The target is a beta/gamma crystallin 'Greek key' domain-containing protein from Bacillales.

Target sequence: MIYNHLGYDLDVRASVNTFYEHINGDGHKYTLLSGESQEYVGDWWNDRISSVRVGPKTLVILFEHRGFKGRIKYLENLGDTPQLFNIHQGWSNDKISSIVTYRLC

Starting nanobody binder, numbered sequentially along the chain: QVQLQESGGGLVQAGGSLRLSCAASGYTFSIIVRAWYRQAPGKEREFVALISRDGGTEYADSVKGRFTISRDNAKNTVYLQMNSLKPEDTAVYYCAAHTNYRGRPQAYWGQGTQVTVSS

All structures and binding effects described here are predicted by computer rather than measured in a laboratory.

Problem: What happens when the starting binder takes Glu58Tyr/Thr99Phe, placing aromatic rings in its CDR2 and CDR3 loops?

Solution: The pair is predicted to be strongly deleterious and is dropped. Glu58 originally rests against the target's Ile72, and Thr99 makes a backbone hydrogen bond with the target's Tyr102. The mutant cannot be placed reliably on the target. The larger side chains may crowd the interface or reshape the loops, but neither can be singled out.

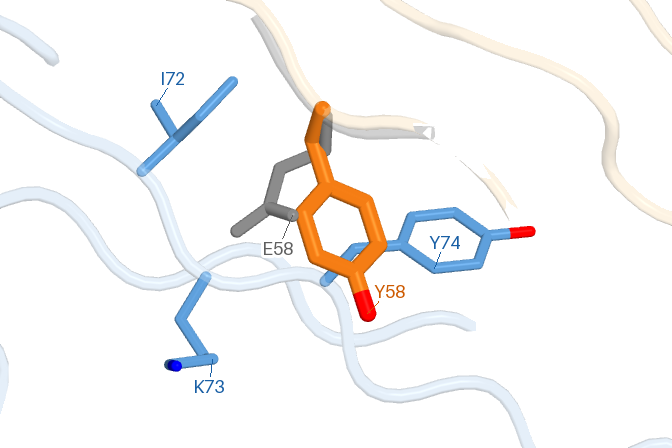
Glu58Tyr laid onto the earlier pose, with the old side chain gray, the new one orange, and target residues Ile72, Lys73 and Tyr74 blue. In every panel, a dashed line is a polar contact in that particular model; only those that persist from model to model count as bonds in the text.

Problem: How does the starting binder respond to Ser52Asp/Ala107Gly, in CDR2 and CDR3?

Solution: This mutant comes out far behind in the prediction, so the start is retained. Ser52 sits against the target's Ile72, while Ala107 only grazes the target's Tyr102. No dependable model of the new complex emerges. A charge beside a hydrophobic side chain could be costly, as could the extra flexibility of glycine.

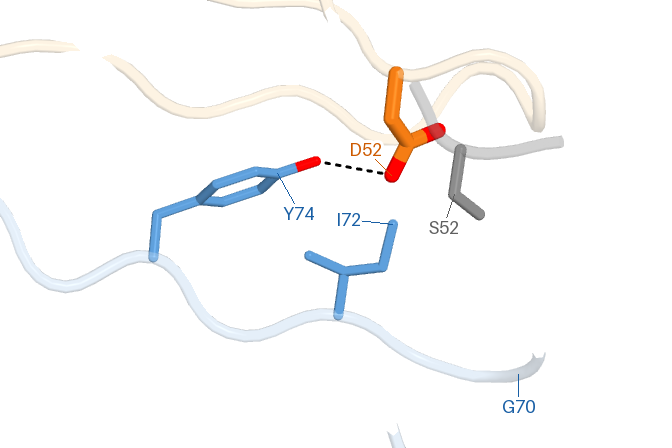
Ser52Asp with target residues Gly70, Ile72 and Tyr74.

Problem: What does His98Leu, in CDR3, do on its own?

Solution: It is predicted to be beneficial, and the mutant becomes the best design so far. Histidine and leucine both lie against the target's Tyr102, and the binder's framework residue Tyr37 gains a hydrogen bond to the target's Glu76. Nonpolar leucine may suit the aromatic ring better in this particular design, though the unchanged partner leaves the cause uncertain.

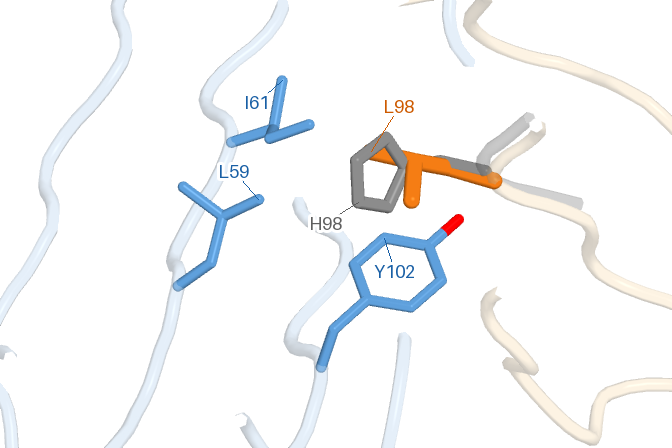
His98Leu with target residues Leu59, Ile61 and Tyr102.

Problem: With Leu98 in place, what is the effect of Val33Tyr in CDR1?

Solution: The mutant is a far poorer predicted binder and is set aside. Val33 nestles against Ile61 and Phe63, hydrophobic residues on a target strand. With tyrosine, the binder finds no convincing position. A plausible reading is that a space suited to valine cannot hold a long ring with a polar tip.

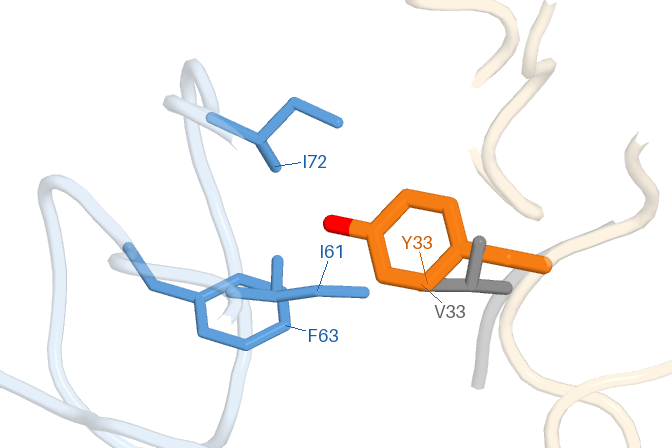
Val33Tyr with target residues Ile61, Phe63 and Ile72.

Problem: Suppose CDR3 receives Leu98Phe. How does the ring compare with leucine?

Solution: The change is predicted to be neutral, and Leu98 stays. Phenylalanine keeps the contact with the target's Tyr102 and also reaches its Leu59, while the binder's Glu58 loses its packing against the target's Ile72. There appears to be room for a ring, but touching more hydrophobic surface here brings no net advantage.

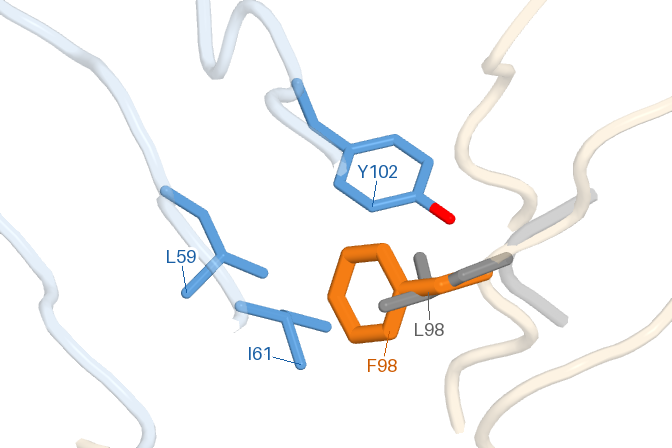
Leu98Phe with target residues Leu59, Ile61 and Tyr102.

Problem: What follows when Ile32Lys puts a positive charge in CDR1?

Solution: The result is far inferior by the score, and Ile32 is kept. Isoleucine meets the target's Phe68, in a loop, and Val100, on a strand. The lysine mutant yields no trustworthy pose, perhaps because its charged tip would have to give up water beside these nonpolar residues.

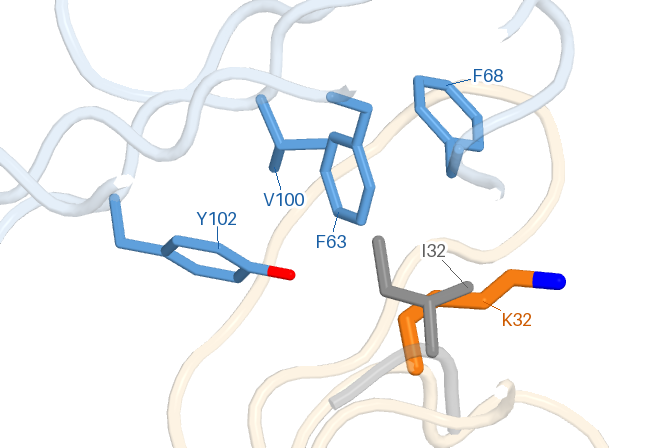
Ile32Lys with target residues Phe63, Phe68, Val100 and Tyr102.

Problem: Gly103Leu adds a side chain in CDR3. What difference does it make?

Solution: The two designs come out about level in the prediction, so glycine remains. Gly103 just brushes the target's Ser37, whereas leucine settles against the target's Phe68. The pairing is chemically reasonable, and the contacts do not explain why it earns nothing.

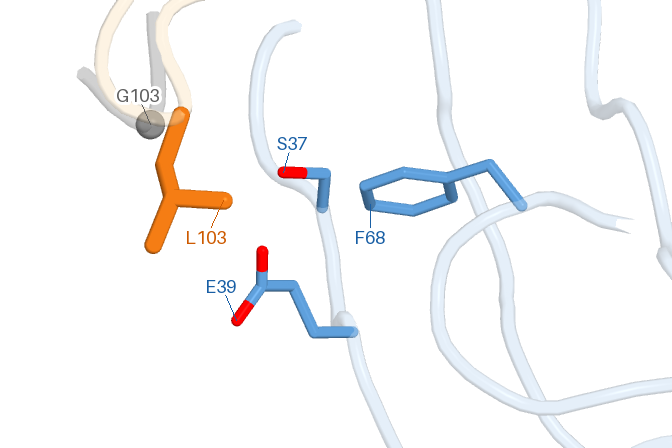
Gly103Leu with target residues Ser37, Glu39 and Phe68.

Problem: How does Leu50Ile, which moves a side-chain branch in CDR2, fare?

Solution: It gives a better predicted binder and is carried forward with Leu98. Both isomers contact the target's strand residues Ile72 and Tyr74. Elsewhere, Val33 loses contact with the target's Ile61, and Tyr37 loses its hydrogen bond to the target's Glu76. Branching nearer the backbone may fit this strand more snugly, but the contacts alone do not account for the gain.

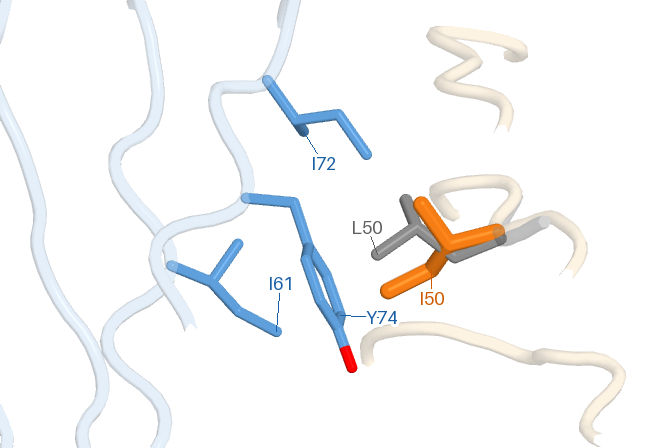
Leu50Ile with target residues Ile61, Ile72 and Tyr74.

Problem: What should we expect from Ile32Phe, which puts a larger hydrophobic residue in CDR1?

Solution: It is predicted to be highly deleterious and is rejected. Isoleucine spans the target's Phe68 and Val100, but phenylalanine keeps only Phe68. The binder's Tyr37 regains its hydrogen bond to the target's Glu76 without rescuing the design. Position 32 seems to need a compact shape as well as nonpolar chemistry.

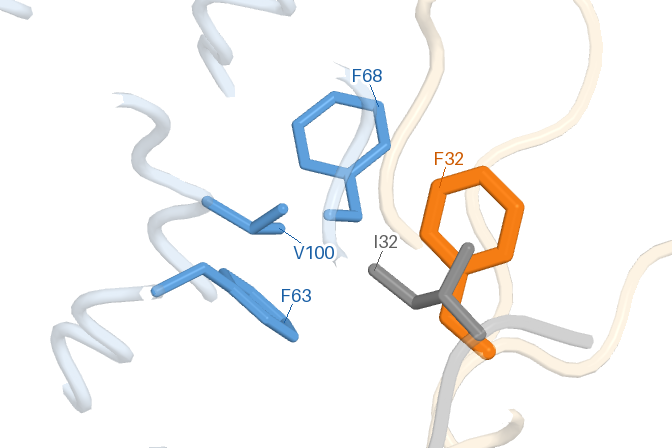
Ile32Phe with target residues Phe63, Phe68 and Val100.

Problem: Where does Ile32Tyr/Pro105Tyr, in CDR1 and CDR3, stand against the best design so far?

Solution: It comes out far behind in the prediction, and neither mutation is kept. Tyr32 retains the target's Phe68 but loses its Val100. Pro105 lies against the target's Gly35, Glu36 and Val100. Tyr105 instead covers the target's Gly35, Ser37, Val100 and Tyr102, with main-chain hydrogen bonds to its Gly35 and Arg103.

The binder also shifts: Val33 leaves the target's Phe63, Ile50 trades the target's Tyr74 for Ile61, and Tyr37 switches its hydrogen bond from the target's Tyr74 to Glu76. This disturbance may outweigh the new contacts. Since a ring at position 32 already fares badly alone, Tyr105 need not be to blame.

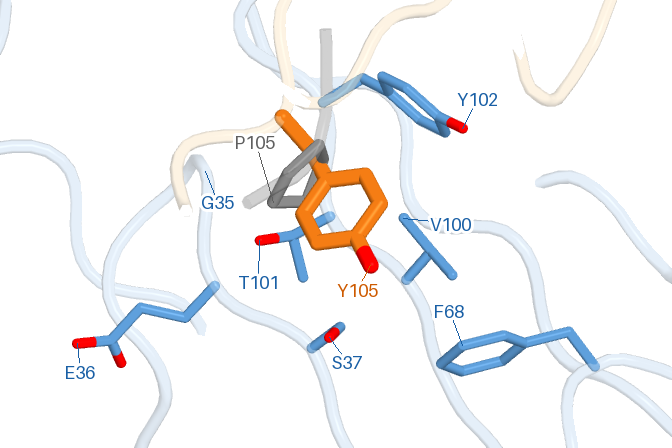
Pro105Tyr with target residues including Gly35, Glu36, Ser37, Val100 and Tyr102.

Problem: What comes of enlarging a CDR3 side chain with Ala107Val?

Solution: The mutant is about equal by the score, so Ala107 stays. Valine turns a glancing contact with the target's Tyr102 into real packing. The position probably lies at the rim of the interface, where a little added hydrophobic contact may count for little.

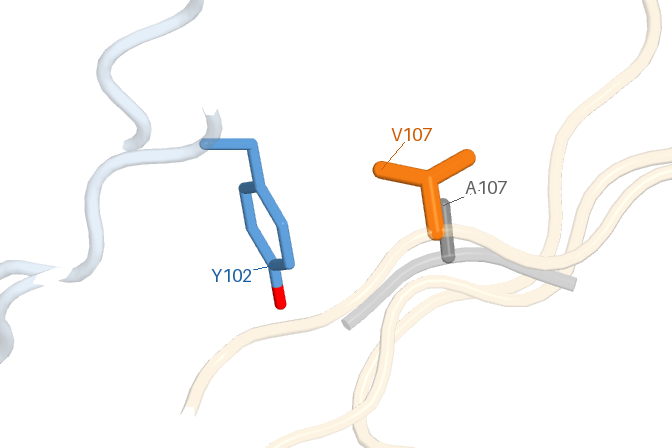
Ala107Val with target residue Tyr102.

Problem: Ile50Val/Asp54Ala shortens two CDR2 side chains. What is the result?

Solution: This is a much poorer predicted binder and is discarded. Val50 still reaches the target's Ile72 and Tyr74. Asp54 lies along the target's Lys69 and hydrogen-bonds to the backbone of its Gly70, whereas alanine merely rests against Gly70. Tyr37 gains packing and a hydrogen bond with the target's Glu76. Losing a polar anchor on the target loop is a likely cost, although the smaller residue at position 50 may contribute.

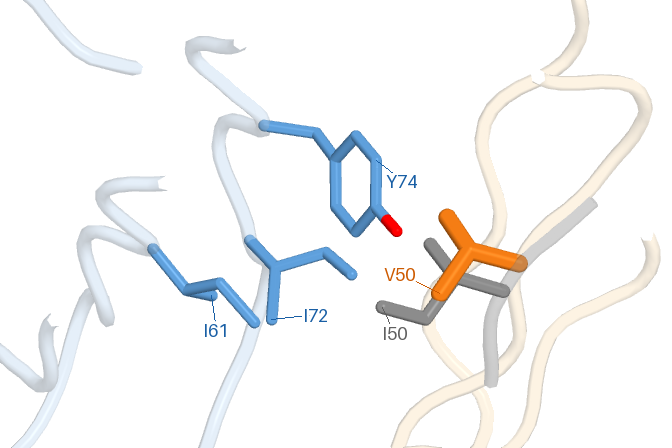
Ile50Val with target residues Ile61, Ile72 and Tyr74.

Problem: How does Ile32Val/Ala107Arg do, trimming CDR1 while adding a charge to CDR3?

Solution: It is superior by the score and becomes the best design so far. Val32 keeps the target's Phe68 and exchanges its Val100 for Phe63. Where alanine only skims the target's Tyr102, Arg107 also comes lightly against its Leu59, Glu76 and Leu104. Tyr37 gains packing with the target's Tyr74, while Asn100 and Pro105 lose theirs with the target's Phe68 and Glu36, respectively. Valine may fit well against the two rings, and arginine may benefit from the nearby glutamate, but their contributions cannot be separated.

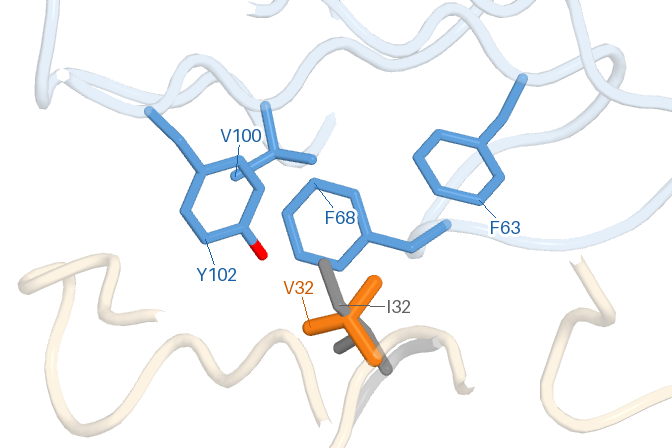
Ile32Val with target residues Phe63, Phe68, Val100 and Tyr102.

Problem: What does Gly56Arg/Asn100Ser, in CDR2 and CDR3, do to this design?

Solution: The pair is predicted to be deleterious and is not adopted. Gly56 hardly meets the target's Gly70 and Ile72. Arginine presses against the target's Gly70 and Arg71, bringing two positive charges close together. Ser100 preserves asparagine's hydrogen bond to the target's Ser37 and adds contact with its Phe68.

Elsewhere, the binder's Glu58, Pro105 and Arg107 gain packing, while its Tyr37 and Ser52 lose some. Charge repulsion is a reasonable suspect, though Gly56Arg is not tested alone.

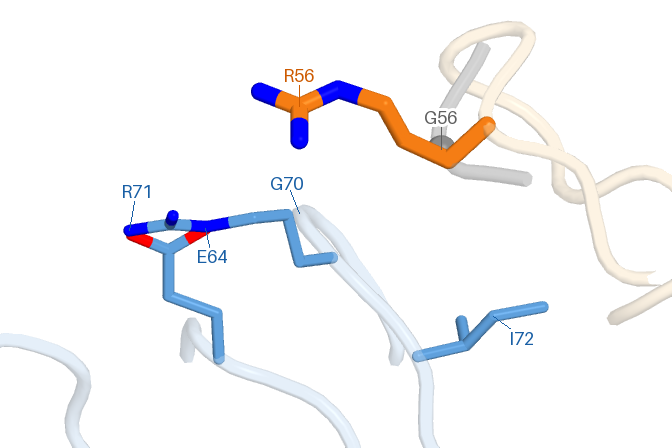
Gly56Arg with target residues Glu64, Gly70, Arg71 and Ile72.

Problem: What if Leu98His now restores the original CDR3 residue?

Solution: The reversal is predicted to be neutral, and Leu98 is retained. Either residue lies against the target's Tyr102. With histidine, Ile50 and Arg107 gain packing against the target's Ile72 and Tyr102, respectively, and Ser52 hydrogen-bonds to the backbone of the target's Gly70. Leucine's earlier advantage therefore seems to depend on the surrounding sequence.

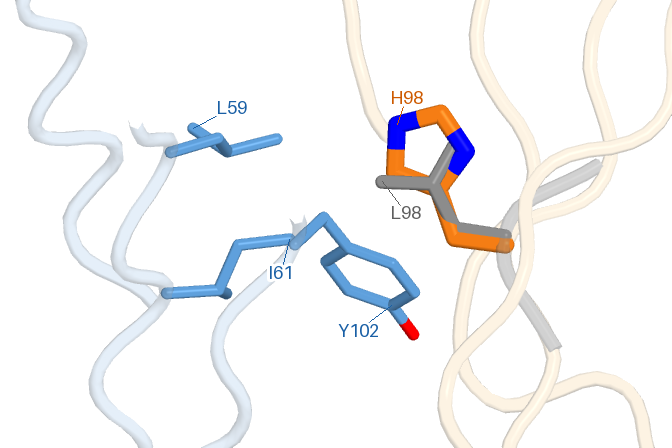
Leu98His with target residues Leu59, Ile61 and Tyr102.

Problem: Ser52Gly/Asn100Gly removes a side chain from both CDR2 and CDR3. How does the design respond?

Solution: It comes out ahead in the prediction, and both glycines are kept. Position 52 goes from packing against the target's Ile72 to grazing it, and position 100 gives up its hydrogen bond to the target's Ser37. Meanwhile, the binder's Ile50, Tyr101 and Arg107 settle onto the target's Ile72, Phe68 and Tyr102, respectively. One or both glycines may give the loops freedom to seat these other residues more closely.

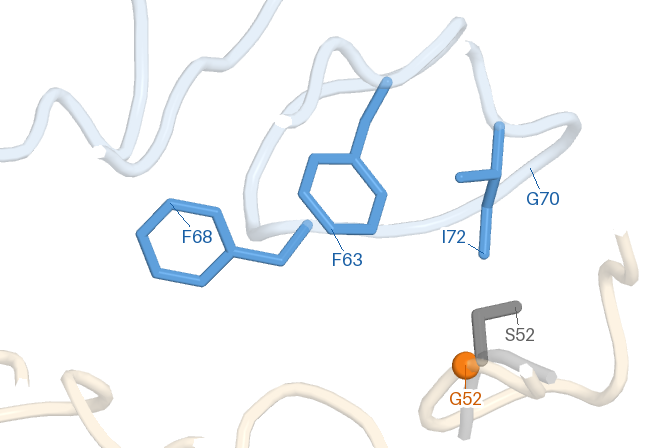
Ser52Gly with target residues Phe63, Phe68, Gly70 and Ile72.

Problem: What is the effect of Glu58Lys/Pro105Gly, which reverses a CDR2 charge and replaces a CDR3 proline?

Solution: The mutant is greatly inferior by the score and is left aside. Position 58 makes only faint contact with the target around Tyr74 in either form. Pro105 fits against the target's Gly35, Val100 and Tyr102, while glycine offers just a main-chain hydrogen bond to Gly35. Losing proline's packing and rigidity seems the likelier cause, but the charge reversal cannot be excluded.

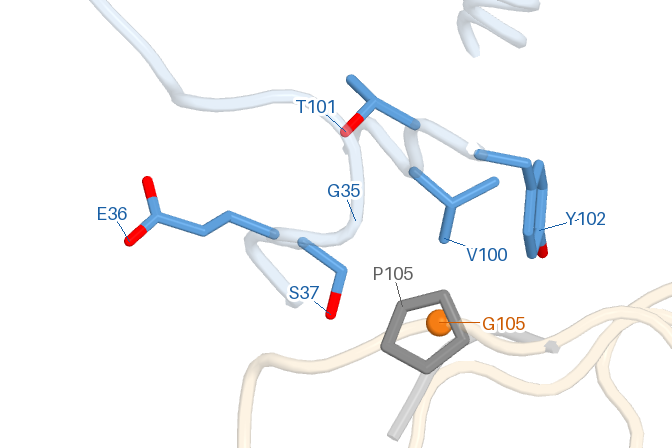
Pro105Gly with target residues including Gly35, Val100 and Tyr102.

Problem: How does Leu98Glu/Arg107Trp, entirely within CDR3, compare with the best design so far?

Solution: It is predicted to be severely deleterious, and both mutations are dropped. Leu98 and Arg107 share the target's Tyr102, with arginine also lying against its Leu104. The mutant has no reliable bound arrangement. Glutamate may be ill suited to this largely nonpolar patch, and tryptophan may not fit where flexible arginine does.

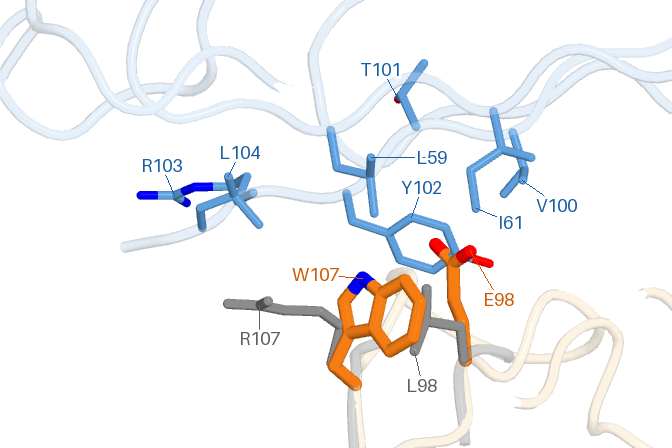
Leu98Glu/Arg107Trp laid onto the earlier pose, with target residues including Leu59, Ile61, Tyr102 and Leu104.

The best design overall carries Ile32Val/Leu50Ile/Ser52Gly/His98Leu/Asn100Gly/Ala107Arg. It is a far better predicted binder than the start, and its interface is modelled with confidence.

Final sequence: QVQLQESGGGLVQAGGSLRLSCAASGYTFSIVVRAWYRQAPGKEREFVAIIGRDGGTEYADSVKGRFTISRDNAKNTVYLQMNSLKPEDTAVYYCAALTGYRGRPQRYWGQGTQVTVSS

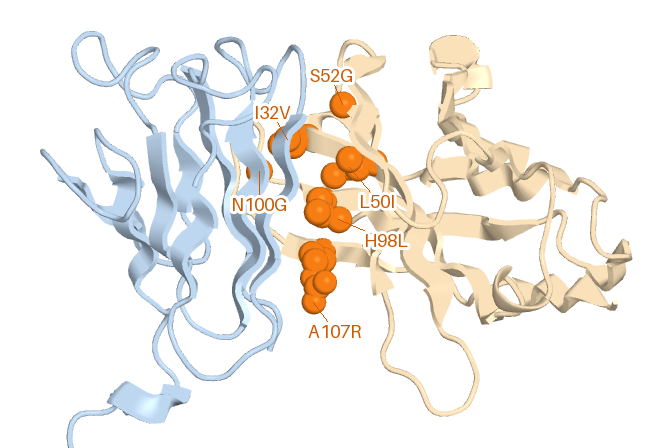
The whole final complex, with the target pale blue, the binder pale orange, and side chains that differ from the start as orange spheres.

Against this target, the predictions favor compact nonpolar side chains on its hydrophobic face. The binder's Val32 and Val33 meet the target's Phe63, with Val32 also on Phe68, and the binder's Ile50 meets the target's Ile72 and Tyr74. Framework residues Tyr37 and Phe47 engage that same Tyr74. The target's Tyr102 is surrounded by the binder's Leu98, Pro105 and Arg107, although histidine or phenylalanine can serve about as well at position 98 in some backgrounds.

The favored design also keeps the hydrogen bonds from Asp54 to the target's Gly70 and from the Thr99 backbone to the target's Tyr102. Glycines at binder positions 52 and 100 are favored as a pair, with Tyr101 resting on the target's Glu39 and Phe68.

The predictions argue most directly against lysine or an aromatic ring at binder position 32 and tyrosine at 33. On the weaker evidence of paired mutations, they also discourage acidic residues at 52 or 98, a positive charge beside the target's Arg71, and removal of the binder's Asp54 or Pro105.